Student: This site on a bacterial DUF2147 domain-containing protein mixes greasy and charged side chains on its strands, beside an acidic loop. How can a nanobody suit such varied chemistry? Both chains are numbered sequentially, without an antibody scheme.

The target: MSVVATMPALGAGAGNIVGKWKTIDDETGEPKSIVAIYEQNGKYFGRVESLFRTPDQDQDPVCDQCAEDDPRRNQKVRGMEIIQNMAFTGERWEGGTILDPANGKIYKCEIWLENGDLKVRGYIFFLFRTQTWYQES

The starting nanobody: QVQLVESGGGLVQAGGTLKLSCAASGSSSEIAPMAWYRQAPGKQRELVASIRQDGITDYADSVKGRFTISKDNAENTLYLRMNSLKPEDTAVYYCKAIAMRNWAPRFYWGQGTQVTVSS

Structure prediction before any mutation:
């Protein structure tokens, strides 16, 4: 006799943003990076795993535009934790931030899944931009 | 790269109506907010009306109740319907857009369209 009373173990979006995601540069339309999203203590984080750089670009950039009090200032972008403290709220991951290491700006962040793609929205006040990141296989 | 092209300006008698258009090209679906500015001869460029991504509008006091800003998101076109025009509305009207690129705001201006209101 199988007695499976309930199976609410997985929400539609819980834990399924964990993995590697290919990001796209809004200006060029080309791949920009691979970001690994991981969970620690009920919060979600994202680390730049690798960068897609053309031969004429800096192959090992640092965040030299990060704020003076940001511990990521002058640290290598490869390996940097750019998504911090995202919390799942039942539909979306929110309450955390995303850093753009190219300009040193930190944005309030919302993340959700759409048809297997990762939607990543950054805010300054009421201005926002939603990027689509693609699952890296 | 976003390009903004205004049209619809011209000469009109006081009390008349004009509809300005600003076509945005080369943009993603998230070009917003957008706004209309104007600059009369010898004056500083001033905000006329704005519309946010969420559709919230705002107007300069001098045009409230006479001008209506709207946006067609499918065509990426901003409009300004100007009713009850006054000679004081004579100016070059400019379209402005703010687009986020890699979450950095970028500001774009059109070339302007002349509106002349005769008394």
């Amino acid at each position: 006799m199988s007695v499976v009373a309930t199976m609410p173990a997985l929400g539609a979006g819980a834990g399924n943003i964990v993995g590697k995601w290919k990001t796209i540069d809004d200006e060029t339309g080309e791949p920009k990076s691979i970001v690994a999203i991981y969970e620690q203590n009920g919060k979600y984080f994202g680390r730049v795993e690798s960068l897609f750089r053309t031969p004429d670009q800096d192959q090992d950039p640092v965040c030299d535009q990060c704020a003076e009090d940001d511990p990521r200032r002058n640290q290598k972008v490869r390996g940097m934790e750019i998504i911090q403290n995202m919390a799942f709220t039942g539909e979306r991951w929110e309450g955390g931030t995303i850093l753009d290491p190219a300009n040193g700006k930190i944005y309030k962040c919302e993340i959700w899944l759409e048809n297997g793609d990762l939607k990543v929205r950054g805010y300054i006040f009421f201005l926002f931009r939603t990027q689509t990141w693609y699952q890296e296989s | 790269q976003v390009q903004l092209v205004e049209s619809g300006g011209g000469l009109v008698q006081a009390g008349g109506t004009l509809k300005l258009s600003c076509a945005a090209s080369g943009s993603s679906s998230e070009i917003a907010p957008m706004a209309w500015y104007r600059q009369a001869p010898g004056k500083q460029r001033e905000l006329v009306a704005s519309i946010r991504q969420d559709g919230i509008t705002d107007y300069a006091d001098s045009v409230k109740g006479r001008f209506t800003i709207s946006k067609d998101n499918a065509e990426n076109t901003l409009y300004l319907r100007m009713n009850s025009l006054k000679p004081e509305d004579t100016a070059v009207y400019y379209c402005k857009a703010i687009a986020m690129r890699n979450w950095a705001p970028r500001f774009y201006w059109g070339q302007g369209t002349q509106v002349t209101v005769s008394s």

Tutor: Every effect on binding here is a computed estimate that only experiments could confirm. Each step is compared with the parent sequence, meaning the best design so far.

Student: What does N102I+W103R do in the binder's CDR3?

Tutor: The modelled interaction gets weaker. Binder N102 hydrogen-bonds to target D25 and D26, while W103 nestles among target I98, Y107, V120, G122, R129 and Q131. Isoleucine cannot form side-chain hydrogen bonds, and arginine brings charge toward a largely nonpolar pocket. Either could hurt, but the variant has no reliable placement to inspect.

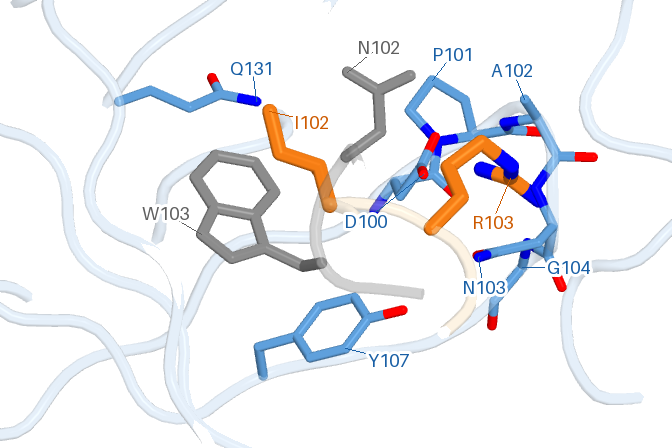
N102I+W103R laid onto the parent pose near target Y107 and Q131, with old side chains gray, new ones orange and target residues blue. The close-ups each come from a single predicted structure, whose polar contacts are dashed; the description keeps to bonds found in a majority of the models.

Student: And R101E+W103S?

Tutor: This also weakens the modelled interaction. Binder R101 rests against target E27, which glutamate might repel, and serine would leave the tryptophan's pocket mostly empty. Both are inferences, since the new pose is uncertain.

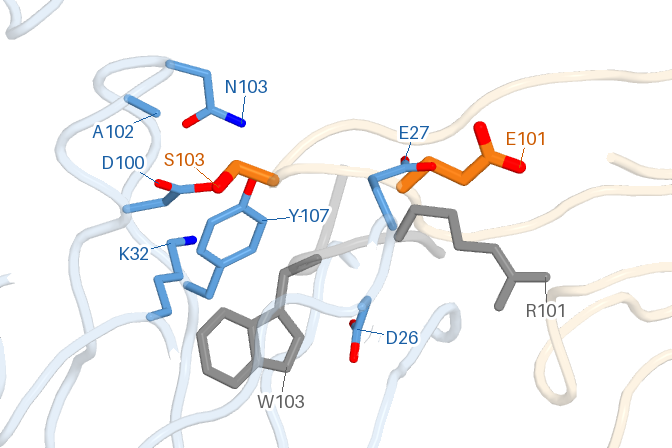
R101E+W103S overlaid on the parent pose, near target D26, E27 and Y107.

Student: What about W103L alone?

Tutor: The predicted interaction is weaker, with no dependable pose. Leucine is hydrophobic but lacks the broad ring that lies against target Y107 and R129, so greasiness alone seems insufficient.

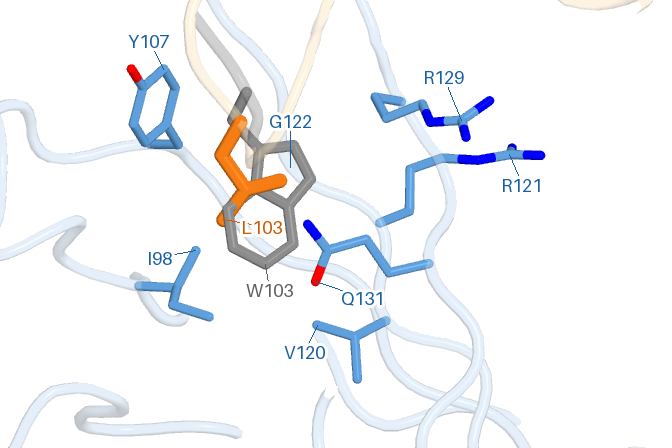
W103L among target I98, Y107, V120 and R129.

Student: How does R52F+Q53N fare in CDR2?

Tutor: It gives a weaker modelled interaction. Binder R52 leans on target F126, and Q53 touches target F128 and hydrogen-bonds to its backbone. The variant cannot be placed with confidence, so neither change can be singled out.

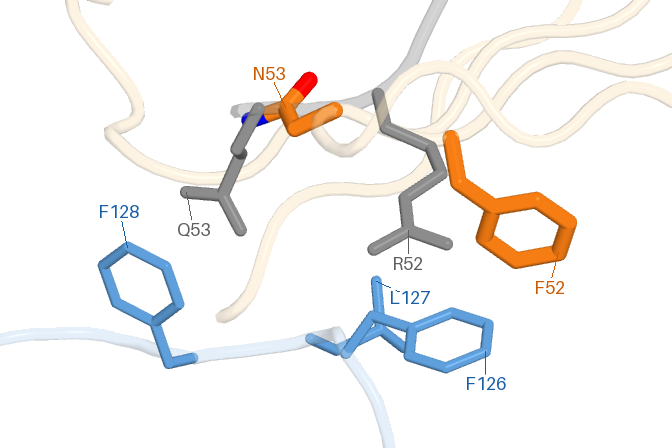
R52F+Q53N beside target F126, L127 and F128.

Student: What happens with W103A?

Tutor: The modelled interaction weakens. No clear pose emerges, but a methyl group presumably cannot span the space between target I98, Y107 and R129 as tryptophan does.

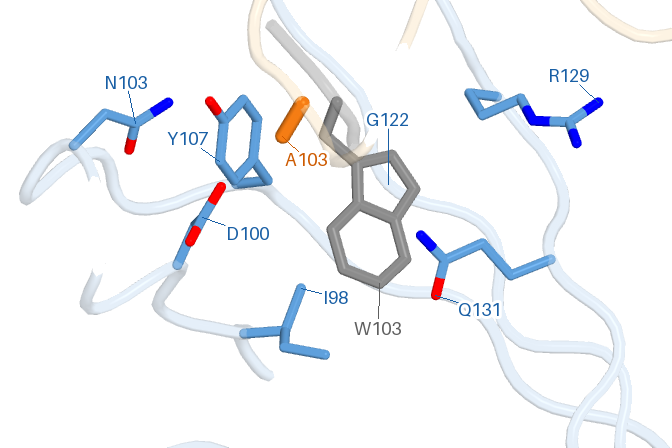
W103A superimposed on the parent pose, with target I98, Y107 and R129.

Student: And P33L, in CDR1?

Tutor: The modelled interaction gets much stronger, and P33L enters the parent sequence. Both residues touch target L127, and binder W103 actually loses a backbone hydrogen bond to target Y107, so the contacts alone don't explain the gain. Leucine may fit its nonpolar neighbour more closely, or removing proline may relax the backbone.

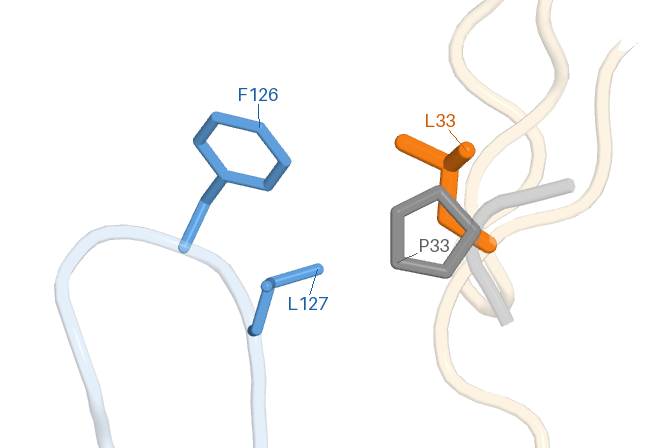
P33L next to target F126 and L127.

Student: With L33 in place, what does S29D+R52K do?

Tutor: The predicted interaction becomes far weaker, and the pose is unresolved. Binder S29 only grazes target R129, while R52 lies against target F126. Lysine lacks arginine's flat group for stacking on a ring, though the aspartate could also be responsible.

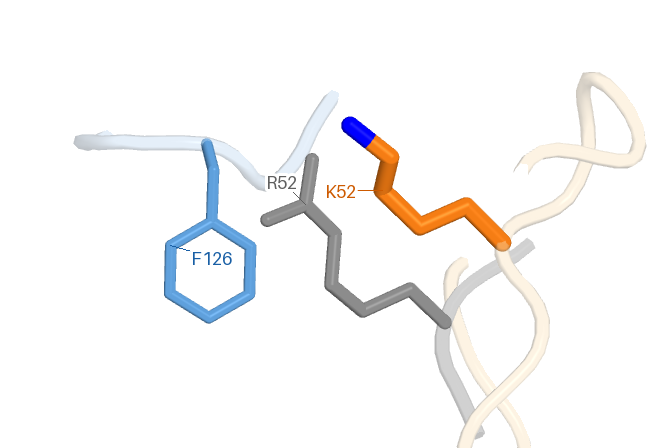
R52K beside target F126.

Student: What about Q53F+N102D?

Tutor: That step greatly weakens the modelled interaction. In the parent sequence, Q53 contacts target F128, and N102 hydrogen-bonds to target D25, D26 and Q131. Aspartate would replace a hydrogen-bond donor with negative charge beside an acidic loop. That is a plausible cost, but the pose is unreliable and the bulkier F53 may contribute.

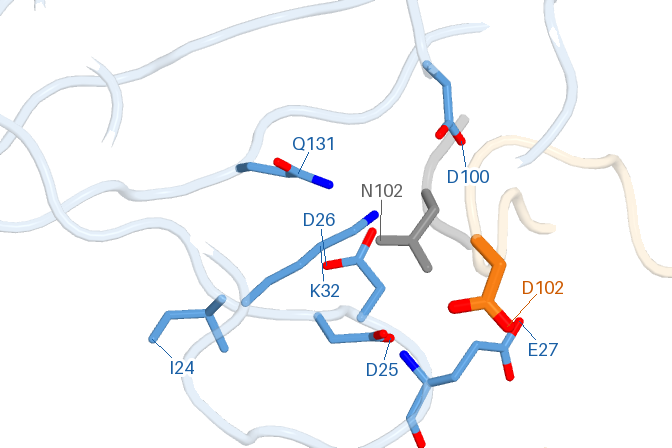
N102D laid onto the parent pose near target D25, D26 and Q131.

Student: How does W103M compare?

Tutor: The modelled interaction is much weaker, without a trustworthy pose. Methionine's flexible chain probably substitutes poorly for a rigid, flat surface against target Y107 and G122.

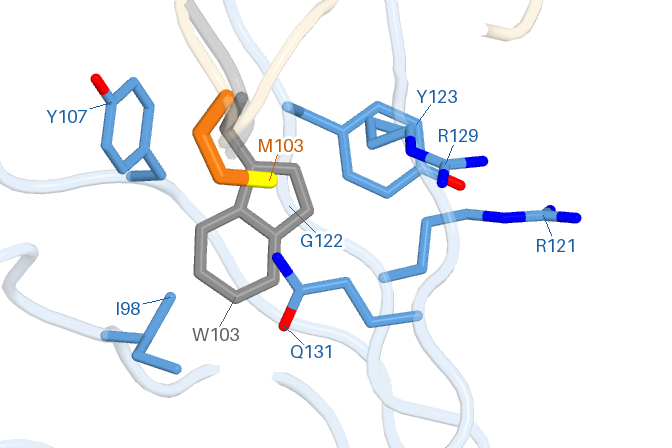
W103M among target I98, Y107, G122 and R129.

Student: And E30L+I98V?

Tutor: The predicted interaction stays about the same, so neither change is kept. Binder L30 retains glutamate's contact with target R129 and adds target D26. Binder position 98 only brushes target L127 with either side chain.

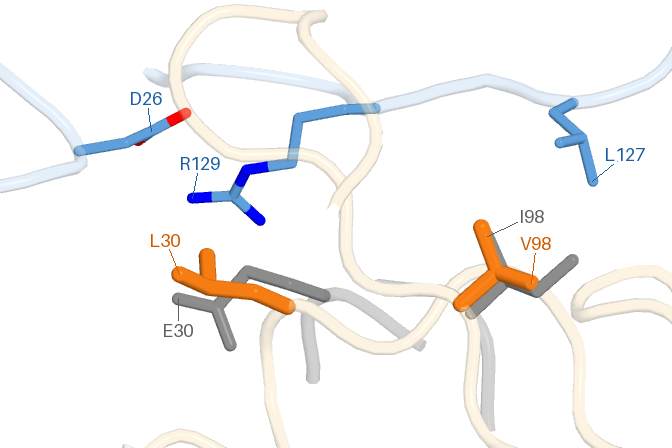
E30L+I98V with target D26, L127 and R129.

Student: What comes of A32F+N102V?

Tutor: A far weaker modelled interaction. Binder A32 already touches target L127, so phenylalanine may crowd it, while valine cannot reproduce N102's side-chain hydrogen bonds. With no settled pose, either explanation remains open.

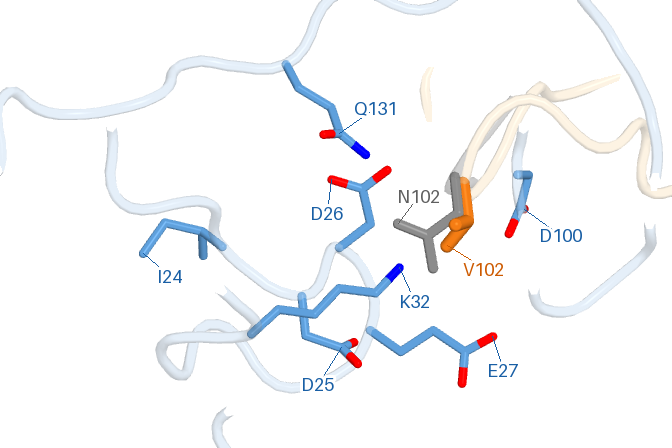
N102V near target D25, D26 and Q131.

Student: What does A32I+L33V do?

Tutor: The modelled interaction weakens sharply. Binder A32 and L33 both meet target L127. Their replacements branch close to the backbone, adding bulk at 32 and shortening the reach at 33. That may spoil the fit, although the new contacts are uncertain.

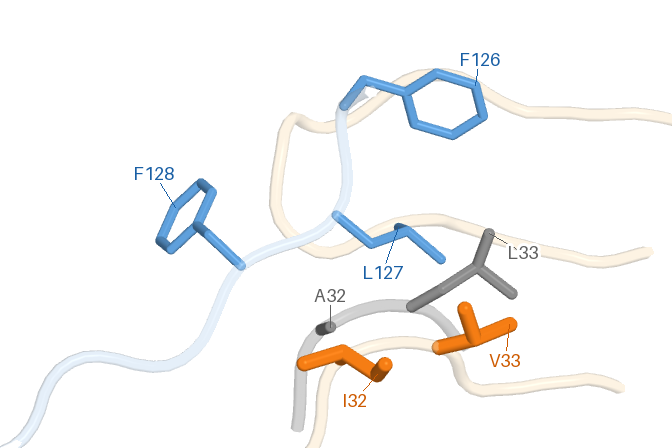
A32I+L33V beside target F126, L127 and F128.

Student: And R101P+W103F?

Tutor: The modelled interaction becomes much stronger, and both changes join the parent sequence. Binder F103 keeps most of the pocket contacts, giving up target V120 and the hydrogen bond to target R129's backbone. P101 still touches target E27. Elsewhere, binder I98 settles against target L127, while binder M100 leaves target R129.

Phenylalanine preserves the aromatic ring that every other replacement at 103 lacks, and proline may stiffen the loop in a useful shape. Their contributions cannot be separated.

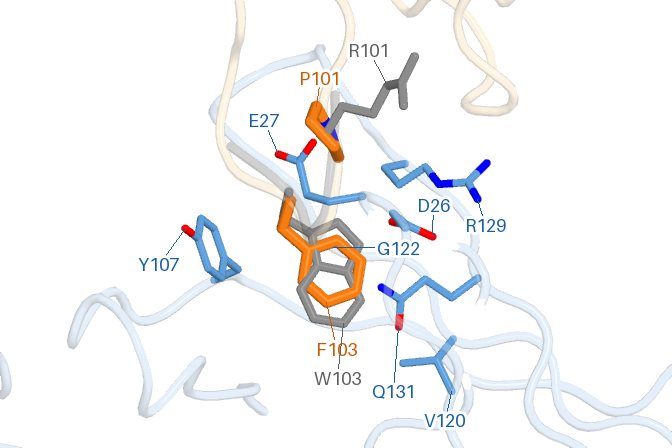
R101P+W103F with target E27, Y107, G122 and R129.

Student: What happens with E30L+Q53N?

Tutor: The predicted interaction gets stronger, and both are carried forward. Where binder E30 only skims target R129, L30 rests against it and target D26. N53 keeps the contact with target F128 and adds a hydrogen bond to its backbone. Binder D54 also reaches F128, while binder A32 eases away from target L127. The shorter amide may suit this strand, but each change appears earlier in a pair that brings no gain, so context seems to matter.

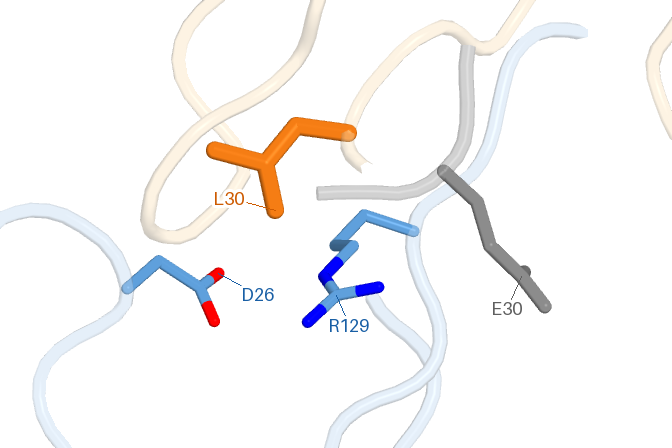
E30L beside target D26 and R129.

Student: How does A32M fare?

Tutor: It weakens the modelled interaction. Alanine lightly touches target L127 and F128. Methionine presses against target F128 and R129, and binder M100 regains R129, but binder N53 and D54 lose their hold on F128, including the hydrogen bond. The larger side chain apparently displaces more useful contacts.

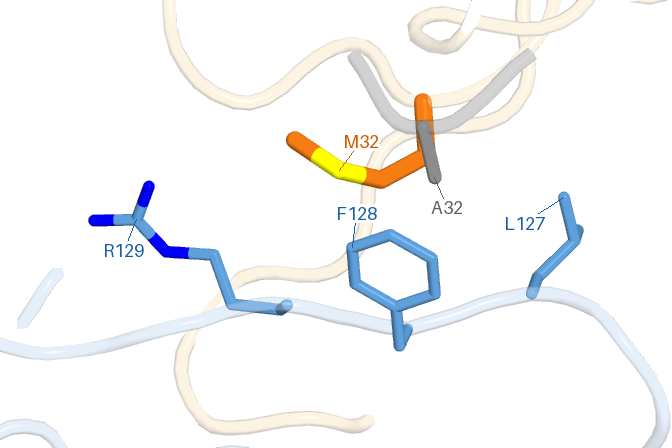
A32M near target L127, F128 and R129.

Student: And R106S?

Tutor: The modelled interaction is essentially unchanged, and the parent sequence keeps R106. Arginine forms a salt bridge with target E27, whereas serine makes no lasting contact. That bridge seems to add little, perhaps because water competes for both charges.

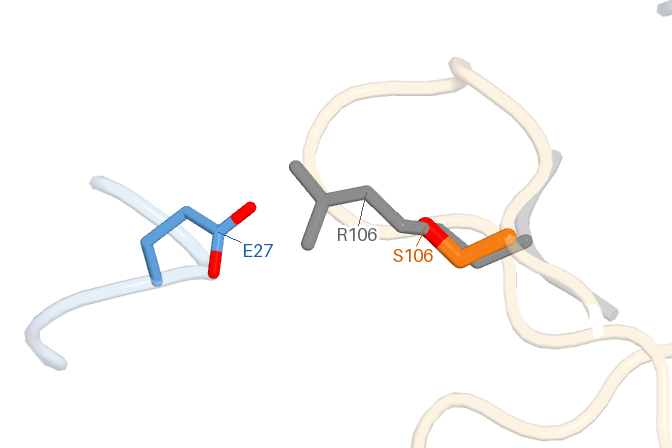
R106S near target E27.

Student: Which design comes out best overall?

Tutor: The one carrying E30L+P33L+Q53N+R101P+W103F. Its modelled interaction is much stronger than the starting nanobody's, and its interface is confidently predicted.

Its sequence: QVQLVESGGGLVQAGGTLKLSCAASGSSSLIALMAWYRQAPGKQRELVASIRNDGITDYADSVKGRFTISKDNAENTLYLRMNSLKPEDTAVYYCKAIAMPNFAPRFYWGQGTQVTVSS

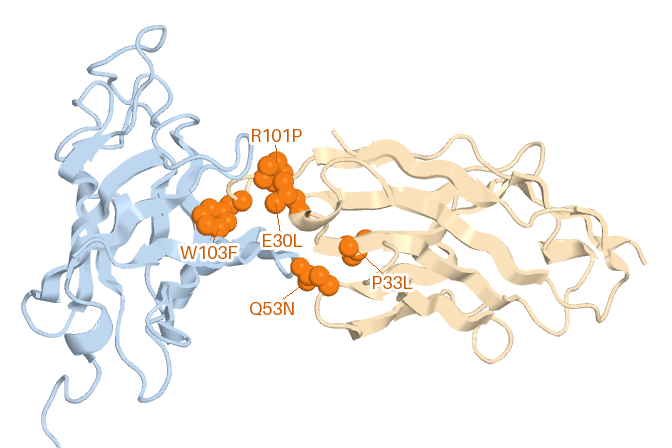
The whole final complex, with the target pale blue, the binder pale orange and the side chains of E30L+P33L+Q53N+R101P+W103F as orange spheres.

Student: So what does this target want from a binder?

Tutor: The predictions favor an aromatic ring at binder 103, facing target I98, Y107, G122 and R129, with asparagine at 102 hydrogen-bonding to the acidic loop and target Q131. They favor nonpolar cover for target L127 and I124, supplied by binder L33, I98, M100 and P105. Leucine at 33 is the only gain traced to a single change.

In CDR2, they favor R52 against target F126, with N53 and D54 at target F128. Binder L30, N53, P101 and F103 belong to the best combination, though their support comes from paired changes.

They argue against nonaromatic residues at 103 and bulk at 32. More tentatively, since those changes never come alone, they also discourage replacing R52 or putting an acidic or greasy side chain at 102.